# Ranking nanobody variants against YjcQ

The target is the YjcQ protein from Paenibacillus, or possibly one domain of it. The site is mostly helical, with some adjoining loops.

Target sequence: MKIKKNEAIMYLILKYIEQEEDPEFRKIDVEKKDFHAALEKINEAGLATNITFSRGSLLHRIKVAFTNGSRLTQAGRYFITDFESRVD

Starting nanobody (VHH): DVQLVESGGGLVQPGGSLRLSCAASGFRFRLYTMGWFRQAPGKEREFIGTILPIDGNTWYAVSEKGRFTISRDNSKNTLYLQMNSLRPEDTAVYYCARAALLSRGGDYDYWGQGTLVTVSS

Here is the predicted structure of the unmutated complex.
Amino acid sequence: MKIKKNEAIMYLILKYIEQEEDPEFRKIDVEKKDFHAALEKINEAGLATNITFSRGSLLHRIKVAFTNGSRLTQAGRYFITDFESRVD
Amino acid sequence: DVQLVESGGGLVQPGGSLRLSCAASGFRFRLYTMGWFRQAPGKEREFIGTILPIDGNTWYAVSEKGRFTISRDNSKNTLYLQMNSLRPEDTAVYYCARAALLSRGGDYDYWGQGTLVTVSS
Repeated sequence: MKIKKNEAIMYLILKYIEQEEDPEFRKIDVEKKDFHAALEKINEAGLATNITFSRGSLLHRIKVAFTNGSRLTQAGRYFITDFESRVD
Repeated sequence: DVQLVESGGGLVQPGGSLRLSCAASGFRFRLYTMGWFRQAPGKEREFIGTILPIDGNTWYAVSEKGRFTISRDNSKNTLYLQMNSLRPEDTAVYYCARAALLSRGGDYDYWGQGTLVTVSS
């Protein structure tokens, strides 16, 4: 079974949120840019609430992401269930 | 359904090199921290090192002093241990193990059967 890197990072972030632990790029052991990209997709798709980004004024690149207080939405729970149901 | 199968063990002379493989199946290999351990006759099982999921950063027990390298190939669901400058004290059965999901190590829930490495002249 082949899992894309971005999807794997999104899944692990949502699992941390489900367990009421803060997701951090160091816990998942990925570059900050890849972690932020996955968080941004989670936020845009409405998979979790209370995700906040701090951005640079010049290029609007994400400098910091905050997930304290994040909770799964119903869509986030469906994402996890669907992901875990795939066997191949 | 989780299965870990080590291979590549054998007899090797002191100063030699050997690469062990661990074939993983029955789980999404890329998502899991993996580890290598060994157990010499009459001794407790010893931690060698850990490789993290996704990007595969590693860390090692201090006792290895740079002689061993852990790597993974997520496209082949295979974990590797490269051992260099082998000594008779490295004689042991070598095991790969999978940590629990989201674990960075310390709580390994599945183990291989092991492969024997004998370092002798």

All structures and binding effects here are a prediction model's presumably reasonable guesses, and none was measured. Numbering runs sequentially along each chain, without an antibody scheme. Swapped residues always belong to the binder, and each candidate is built on the working design, meaning the best so far.

## Gly56 to Tyr, Leu101 to Ile, Leu102 to Ala

Gly56 in CDR2 has no lasting target contact. In CDR3, Leu101 rests on target Tyr11 and Lys15, while Leu102 meets Lys15 and Tyr16, hydrogen-bonding to the latter through its backbone. The combination is predicted to be very unfavorable for binding. No reliable pose emerges, and blame cannot be assigned to one swap.

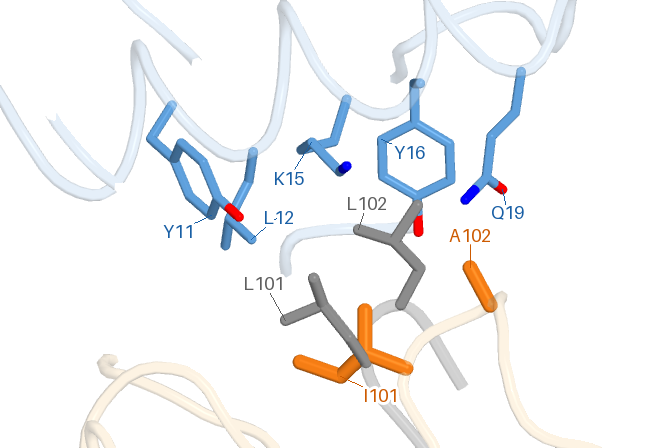
Leu102 to Ala and Leu101 to Ile, overlaid on the earlier pose (old side chains gray, new orange), near target Tyr11, Lys15 and Tyr16 (blue). Only one of the repeated predictions is pictured each time, with dashes for its possible hydrogen bonds; a bond that most other predictions lack is treated as absent in the text.

## Arg30 to Asp, Asn57 to Lys

Arg30 in CDR1 hydrogen-bonds to the target's Ile3 backbone and touches Lys5. Asn57 in CDR2 hydrogen-bonds to target Asp29. With these swaps, the target is expected to find the binder a much looser partner. The complex is too uncertain to show why.

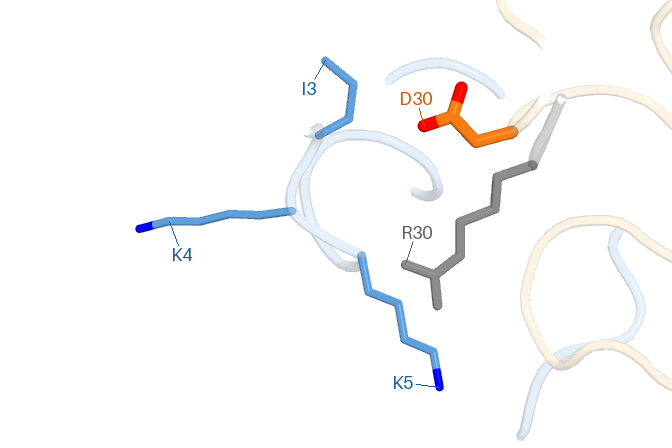
Arg30 to Asp beside target Ile3, Lys4 and Lys5.

## Leu52 to Ser

Leu52 in CDR2 lies against target Asp29. Judged against the working design, this candidate's modelled hold is firmer, and the swap is kept. Ser52 hydrogen-bonds to Asp29, binder Asn57 gains a bond to that residue's backbone, and binder Ile54 reaches target Ala8. A carboxylate probably prefers a hydrogen-bond donor to a greasy neighbor.

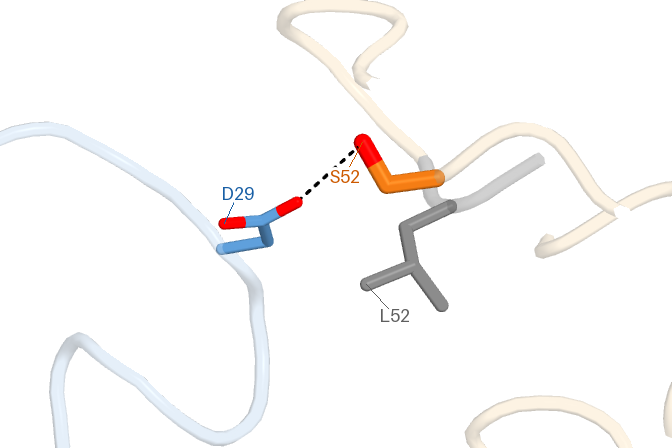
Leu52 to Ser beside target Asp29.

## Leu102 to Ile

Leu102 contacts target Lys15 and Tyr16, with a backbone hydrogen bond to Tyr16. The swap is computed to be unfavorable for binding. Ile102 keeps both neighbors but loses the bond, and some CDR1 packing goes too. Branching nearer the backbone may fit poorly here.

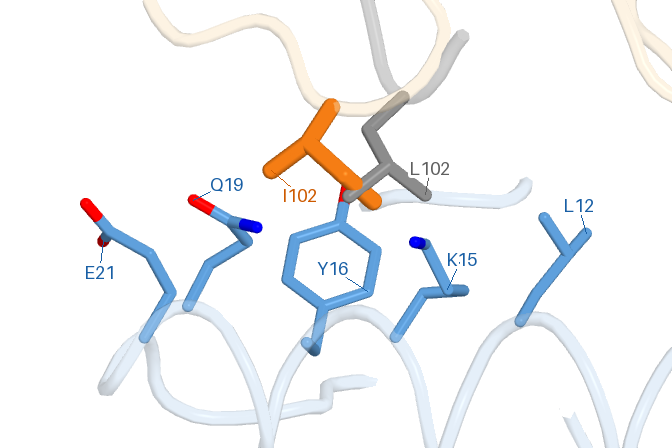
Leu102 to Ile near target Lys15 and Tyr16.

## Arg30 to Phe, Leu101 to Trp

Arg30 bonds to the target's Ile3 backbone and touches Lys5, while Leu101 sits on target Tyr11. With both aromatics installed, the binder is predicted to be a far looser partner. It cannot be placed with confidence. Excess bulk at either position is a possible cause.

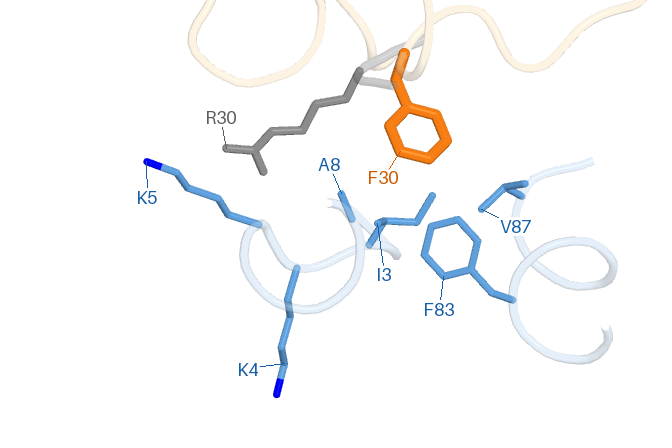
Arg30 to Phe near target Ile3, Lys5 and Ala8.

## Ile54 to Trp, Asp55 to His

In CDR2, Ile54 nestles among target Lys5, Ala8, Ile9, Leu12 and Val30. Asp55 forms a salt bridge with target Lys5 but lies near the like-charged Asp34. The candidate's computed hold is much looser than the working design's. No trustworthy pose results, so crowding by tryptophan and loss of the charge pair remain guesses.

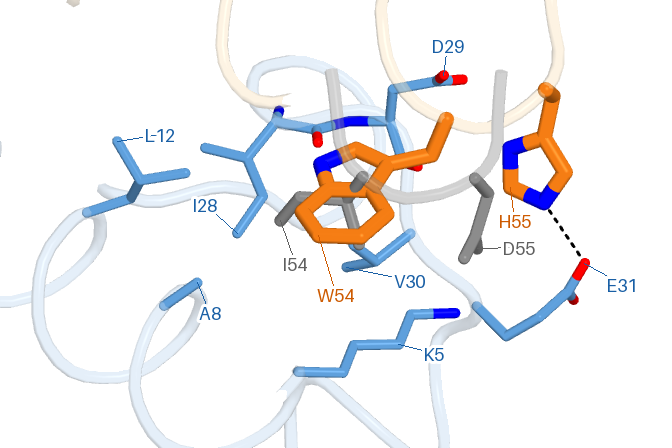
Ile54 to Trp and Asp55 to His near target Lys5, Leu12 and Val30.

## Arg28 to Leu, Leu31 to Val

In CDR1, Arg28 touches target Ile3 and Phe83 and bonds to the Phe83 and Arg86 backbones, close to Arg86's positive charge. Leu31 contacts target Ile3, Ala8, Tyr11, Leu12 and Phe83. The pair is predicted to favor binding, and both swaps carry forward.

Leu28 lies against target Ile3, Phe83, Arg86 and Val87, while Val31 retains all of leucine's partners except Ile3. Relief of charge repulsion and a better nonpolar fit could each contribute.

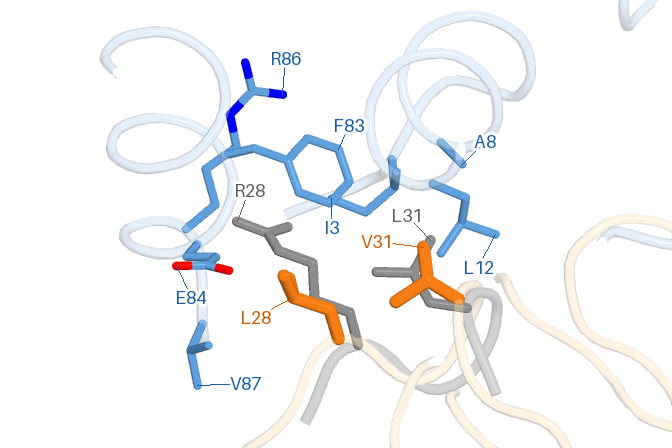
Arg28 to Leu and Leu31 to Val near target Ile3, Ala8, Phe83 and Arg86.

## Gly26 to Thr, Leu28 to Met, Val31 to Ile

Gly26 in CDR1 grazes target Val87 and Asp88. Leu28 meets target Ile3, Phe83, Arg86 and Val87, and Val31 meets Ala8, Tyr11, Leu12 and Phe83. The target is expected to find this candidate a looser partner.

Thr26 only brushes Val87, Met28 trades Arg86 and Val87 for Asp88, and Ile31 loses Ala8 and Leu12. Binder Ser52 also loses its hydrogen bond, so the larger residues may shift how the nanobody sits.

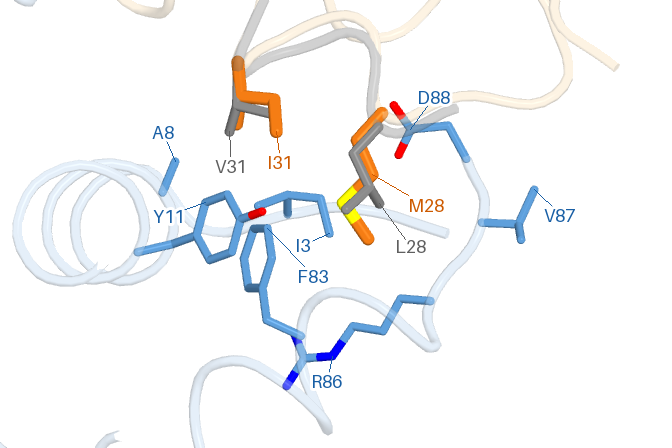
Leu28 to Met and Val31 to Ile near target Ile3, Tyr11 and Phe83.

## Val31 to Leu, Arg104 to Ile

Val31 sits among target Ala8, Tyr11, Leu12 and Phe83. Arg104 in CDR3 leans on target Lys27 and bonds to the Arg26 backbone. Against the working design, the modelled hold is far looser. Leu31 misses Leu12, Ile104 hardly reaches Lys27, and binder Leu28 loses target Arg86. Either swap could be responsible.

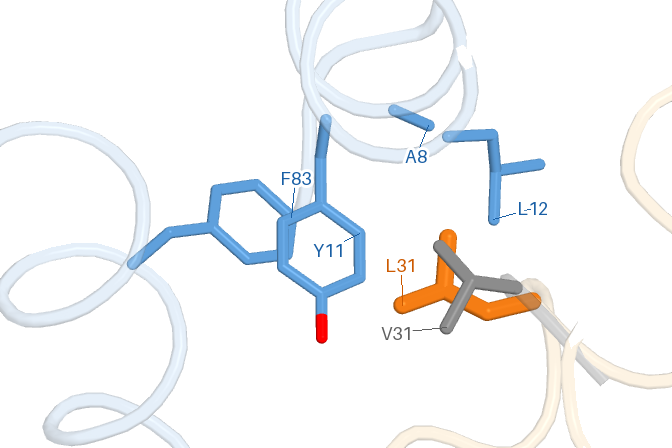
Val31 to Leu among target Ala8, Tyr11, Leu12 and Phe83.

## Leu102 to Tyr

Leu102 rests against target Lys15 and Tyr16. Tyrosine here is predicted to be strongly unfavorable for binding. There is no dependable pose to inspect, but the rigid ring may be too large.

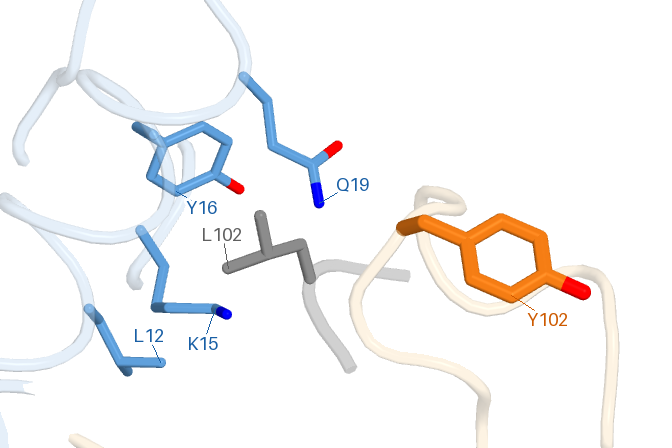
Leu102 to Tyr, overlaid on the earlier pose, near target Lys15, Tyr16 and Gln19.

## Val31 to Phe, Pro53 to Val

Val31 touches target Ala8, Tyr11, Leu12 and Phe83, while Pro53 in CDR2 skims target Leu12 and Ile28. These swaps are expected to make the binder a much looser partner. Phe31 adds target Ile3 and Val53 stays marginal, but binder Leu28 loses target Ile3, Phe83 and Arg86. The ring may displace Leu28, though removing proline could also alter CDR2.

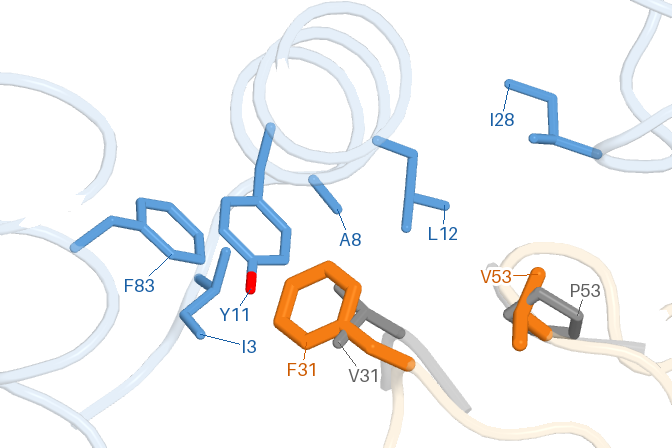
Val31 to Phe and Pro53 to Val near target Ile3, Leu12, Ile28 and Phe83.

## Arg30 to Ile, Ser52 to Asn, Asp55 to Gln

Arg30 bonds to the target's Ile3 backbone and touches Lys5, and Ser52 bonds to target Asp29. Asp55 pairs with target Lys5, touches Val30 and lies near Asp34. The computed hold is firmer than the working design's, so all three swaps are kept.

Ile30 packs against target Ile3 and Ala8, and Asn52 preserves the Asp29 bond. Gln55 contacts target Asp29 and Val30 and bonds to the Asp29 backbone, which binder Asn57 stops doing. Nonpolar packing and less repulsion from Asp34 may outweigh the lost salt bridge, but the contributions cannot be separated.

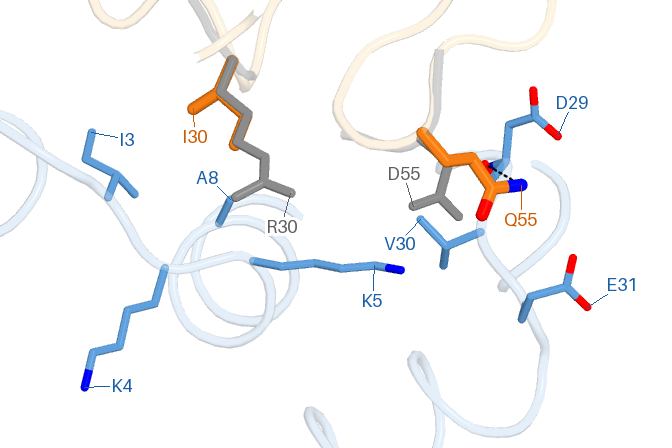
Asp55 to Gln and Arg30 to Ile near target Ile3, Ala8, Asp29 and Val30.

## Arg104 to Asp

Arg104 lies along target Lys27. The charge reversal is predicted to be unfavorable for binding. Asp104 makes no persistent target contact. Although its charge complements lysine, it is probably too short to replace arginine's packing.

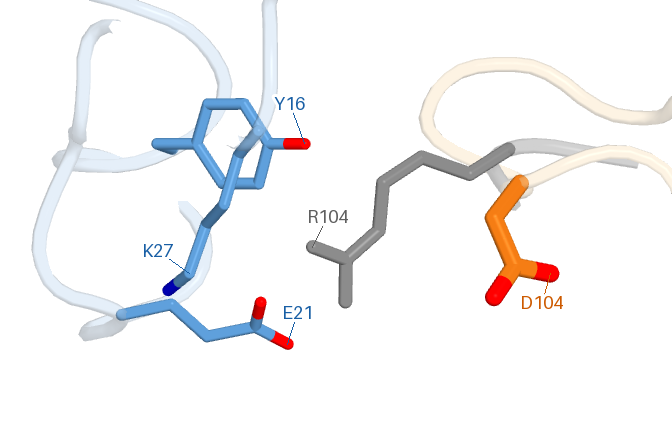
Arg104 to Asp near target Tyr16, Glu21 and Lys27.

## Leu101 to Phe

Leu101 contacts target Tyr11 and Lys15. With phenylalanine here, the target is expected to find the binder a looser partner. Phe101 keeps both contacts and adds target Leu12, but binder Arg104 leaves target Lys27. Accommodating the ring may nudge CDR3 out of place.

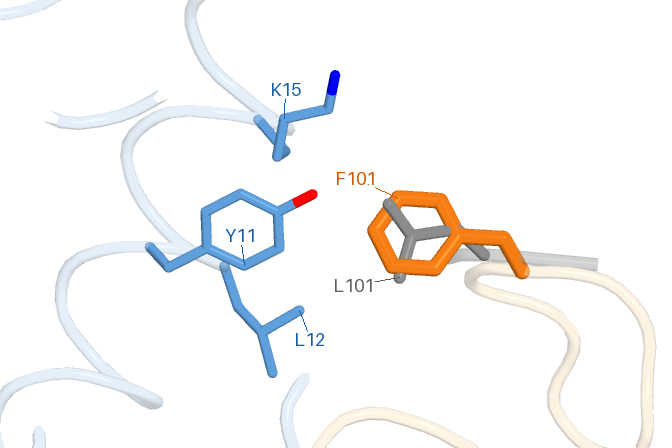
Leu101 to Phe beside target Tyr11, Leu12 and Lys15.

## Val31 to Leu

Val31 occupies the patch formed by target Ala8, Tyr11, Leu12 and Phe83. Compared with the working design, this candidate's predicted hold is much looser. Leu31 keeps those partners, but binder Leu28, Ile30 and Leu101 lose target Arg86, Ala8 and Tyr11, respectively. This isolated swap suggests that extra bulk here props the surrounding interface open.

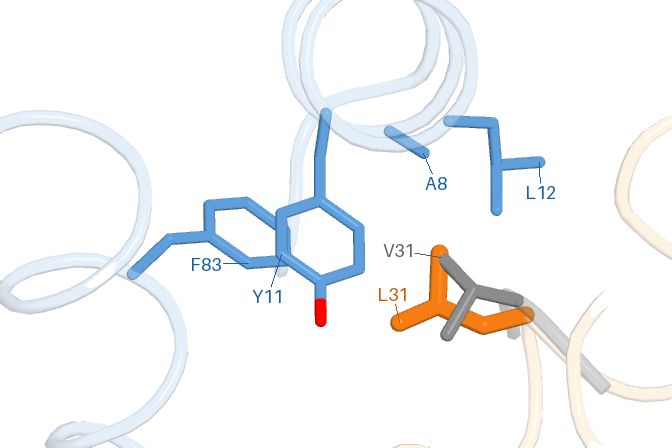
Val31 to Leu facing target Ala8, Tyr11, Leu12 and Phe83.

## Leu102 to Phe

Leu102 sits against target Lys15 and Tyr16. The swap is modelled as very unfavorable for binding. Phe102 also reaches target Gln19, but binder Leu101 loses target Tyr11 and Lys15, and binder Arg104 loses target Lys27. The ring seems to gain its contact at the expense of the rest of CDR3.

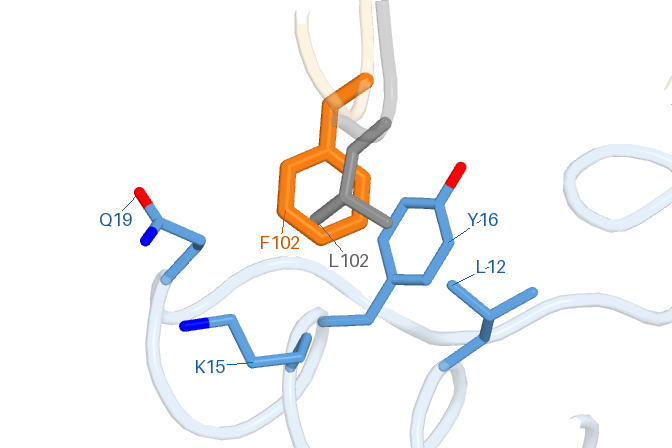
Leu102 to Phe near target Lys15, Tyr16 and Gln19.

## The resulting design and what YjcQ wants

The best candidate is the one that added Ile30, Asn52 and Gln55 to Leu28 and Val31. Its predicted binding ranks far above the start's, and its interface is modelled with confidence.

Final sequence: DVQLVESGGGLVQPGGSLRLSCAASGFLFIVYTMGWFRQAPGKEREFIGTINPIQGNTWYAVSEKGRFTISRDNSKNTLYLQMNSLRPEDTAVYYCARAALLSRGGDYDYWGQGTLVTVSS

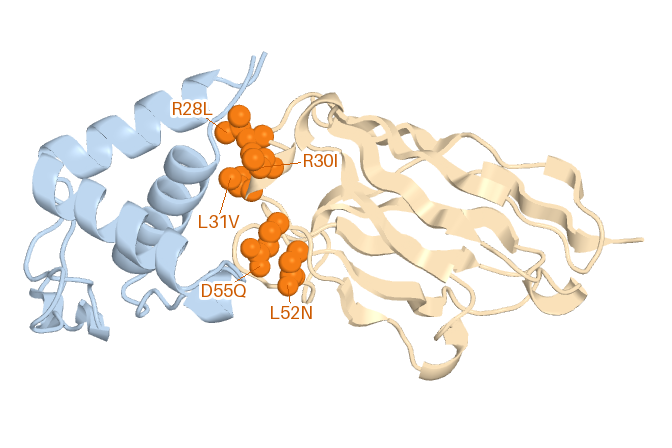
The final complex, with the target pale blue, the binder pale orange and side chains that differ from the start as orange spheres.

In CDR1, the predictions favor aliphatic side chains: Leu28 against target Ile3, Phe83 and Val87, Ile30 against Ile3 and Ala8, and a compact Val31 against Ala8, Tyr11, Leu12 and Phe83. Of these, only Val31 is supported by an isolated swap.

In CDR2, they favor neutral hydrogen-bonding residues at 52, 55 and 57 around target Asp29, with Ile54 covering target Ala8, Ile9 and Val30. In CDR3, they favor leucines at 101 and 102 along target Tyr11, Lys15 and Tyr16, and a long Arg104 reaching target Lys27.

On the same computed evidence, avoid enlarging binder residue 31, shortening 104, placing isoleucine at 102, or putting aromatic rings at 101 or 102. A bigger side chain on this surface often gains a contact while its neighbors lose theirs.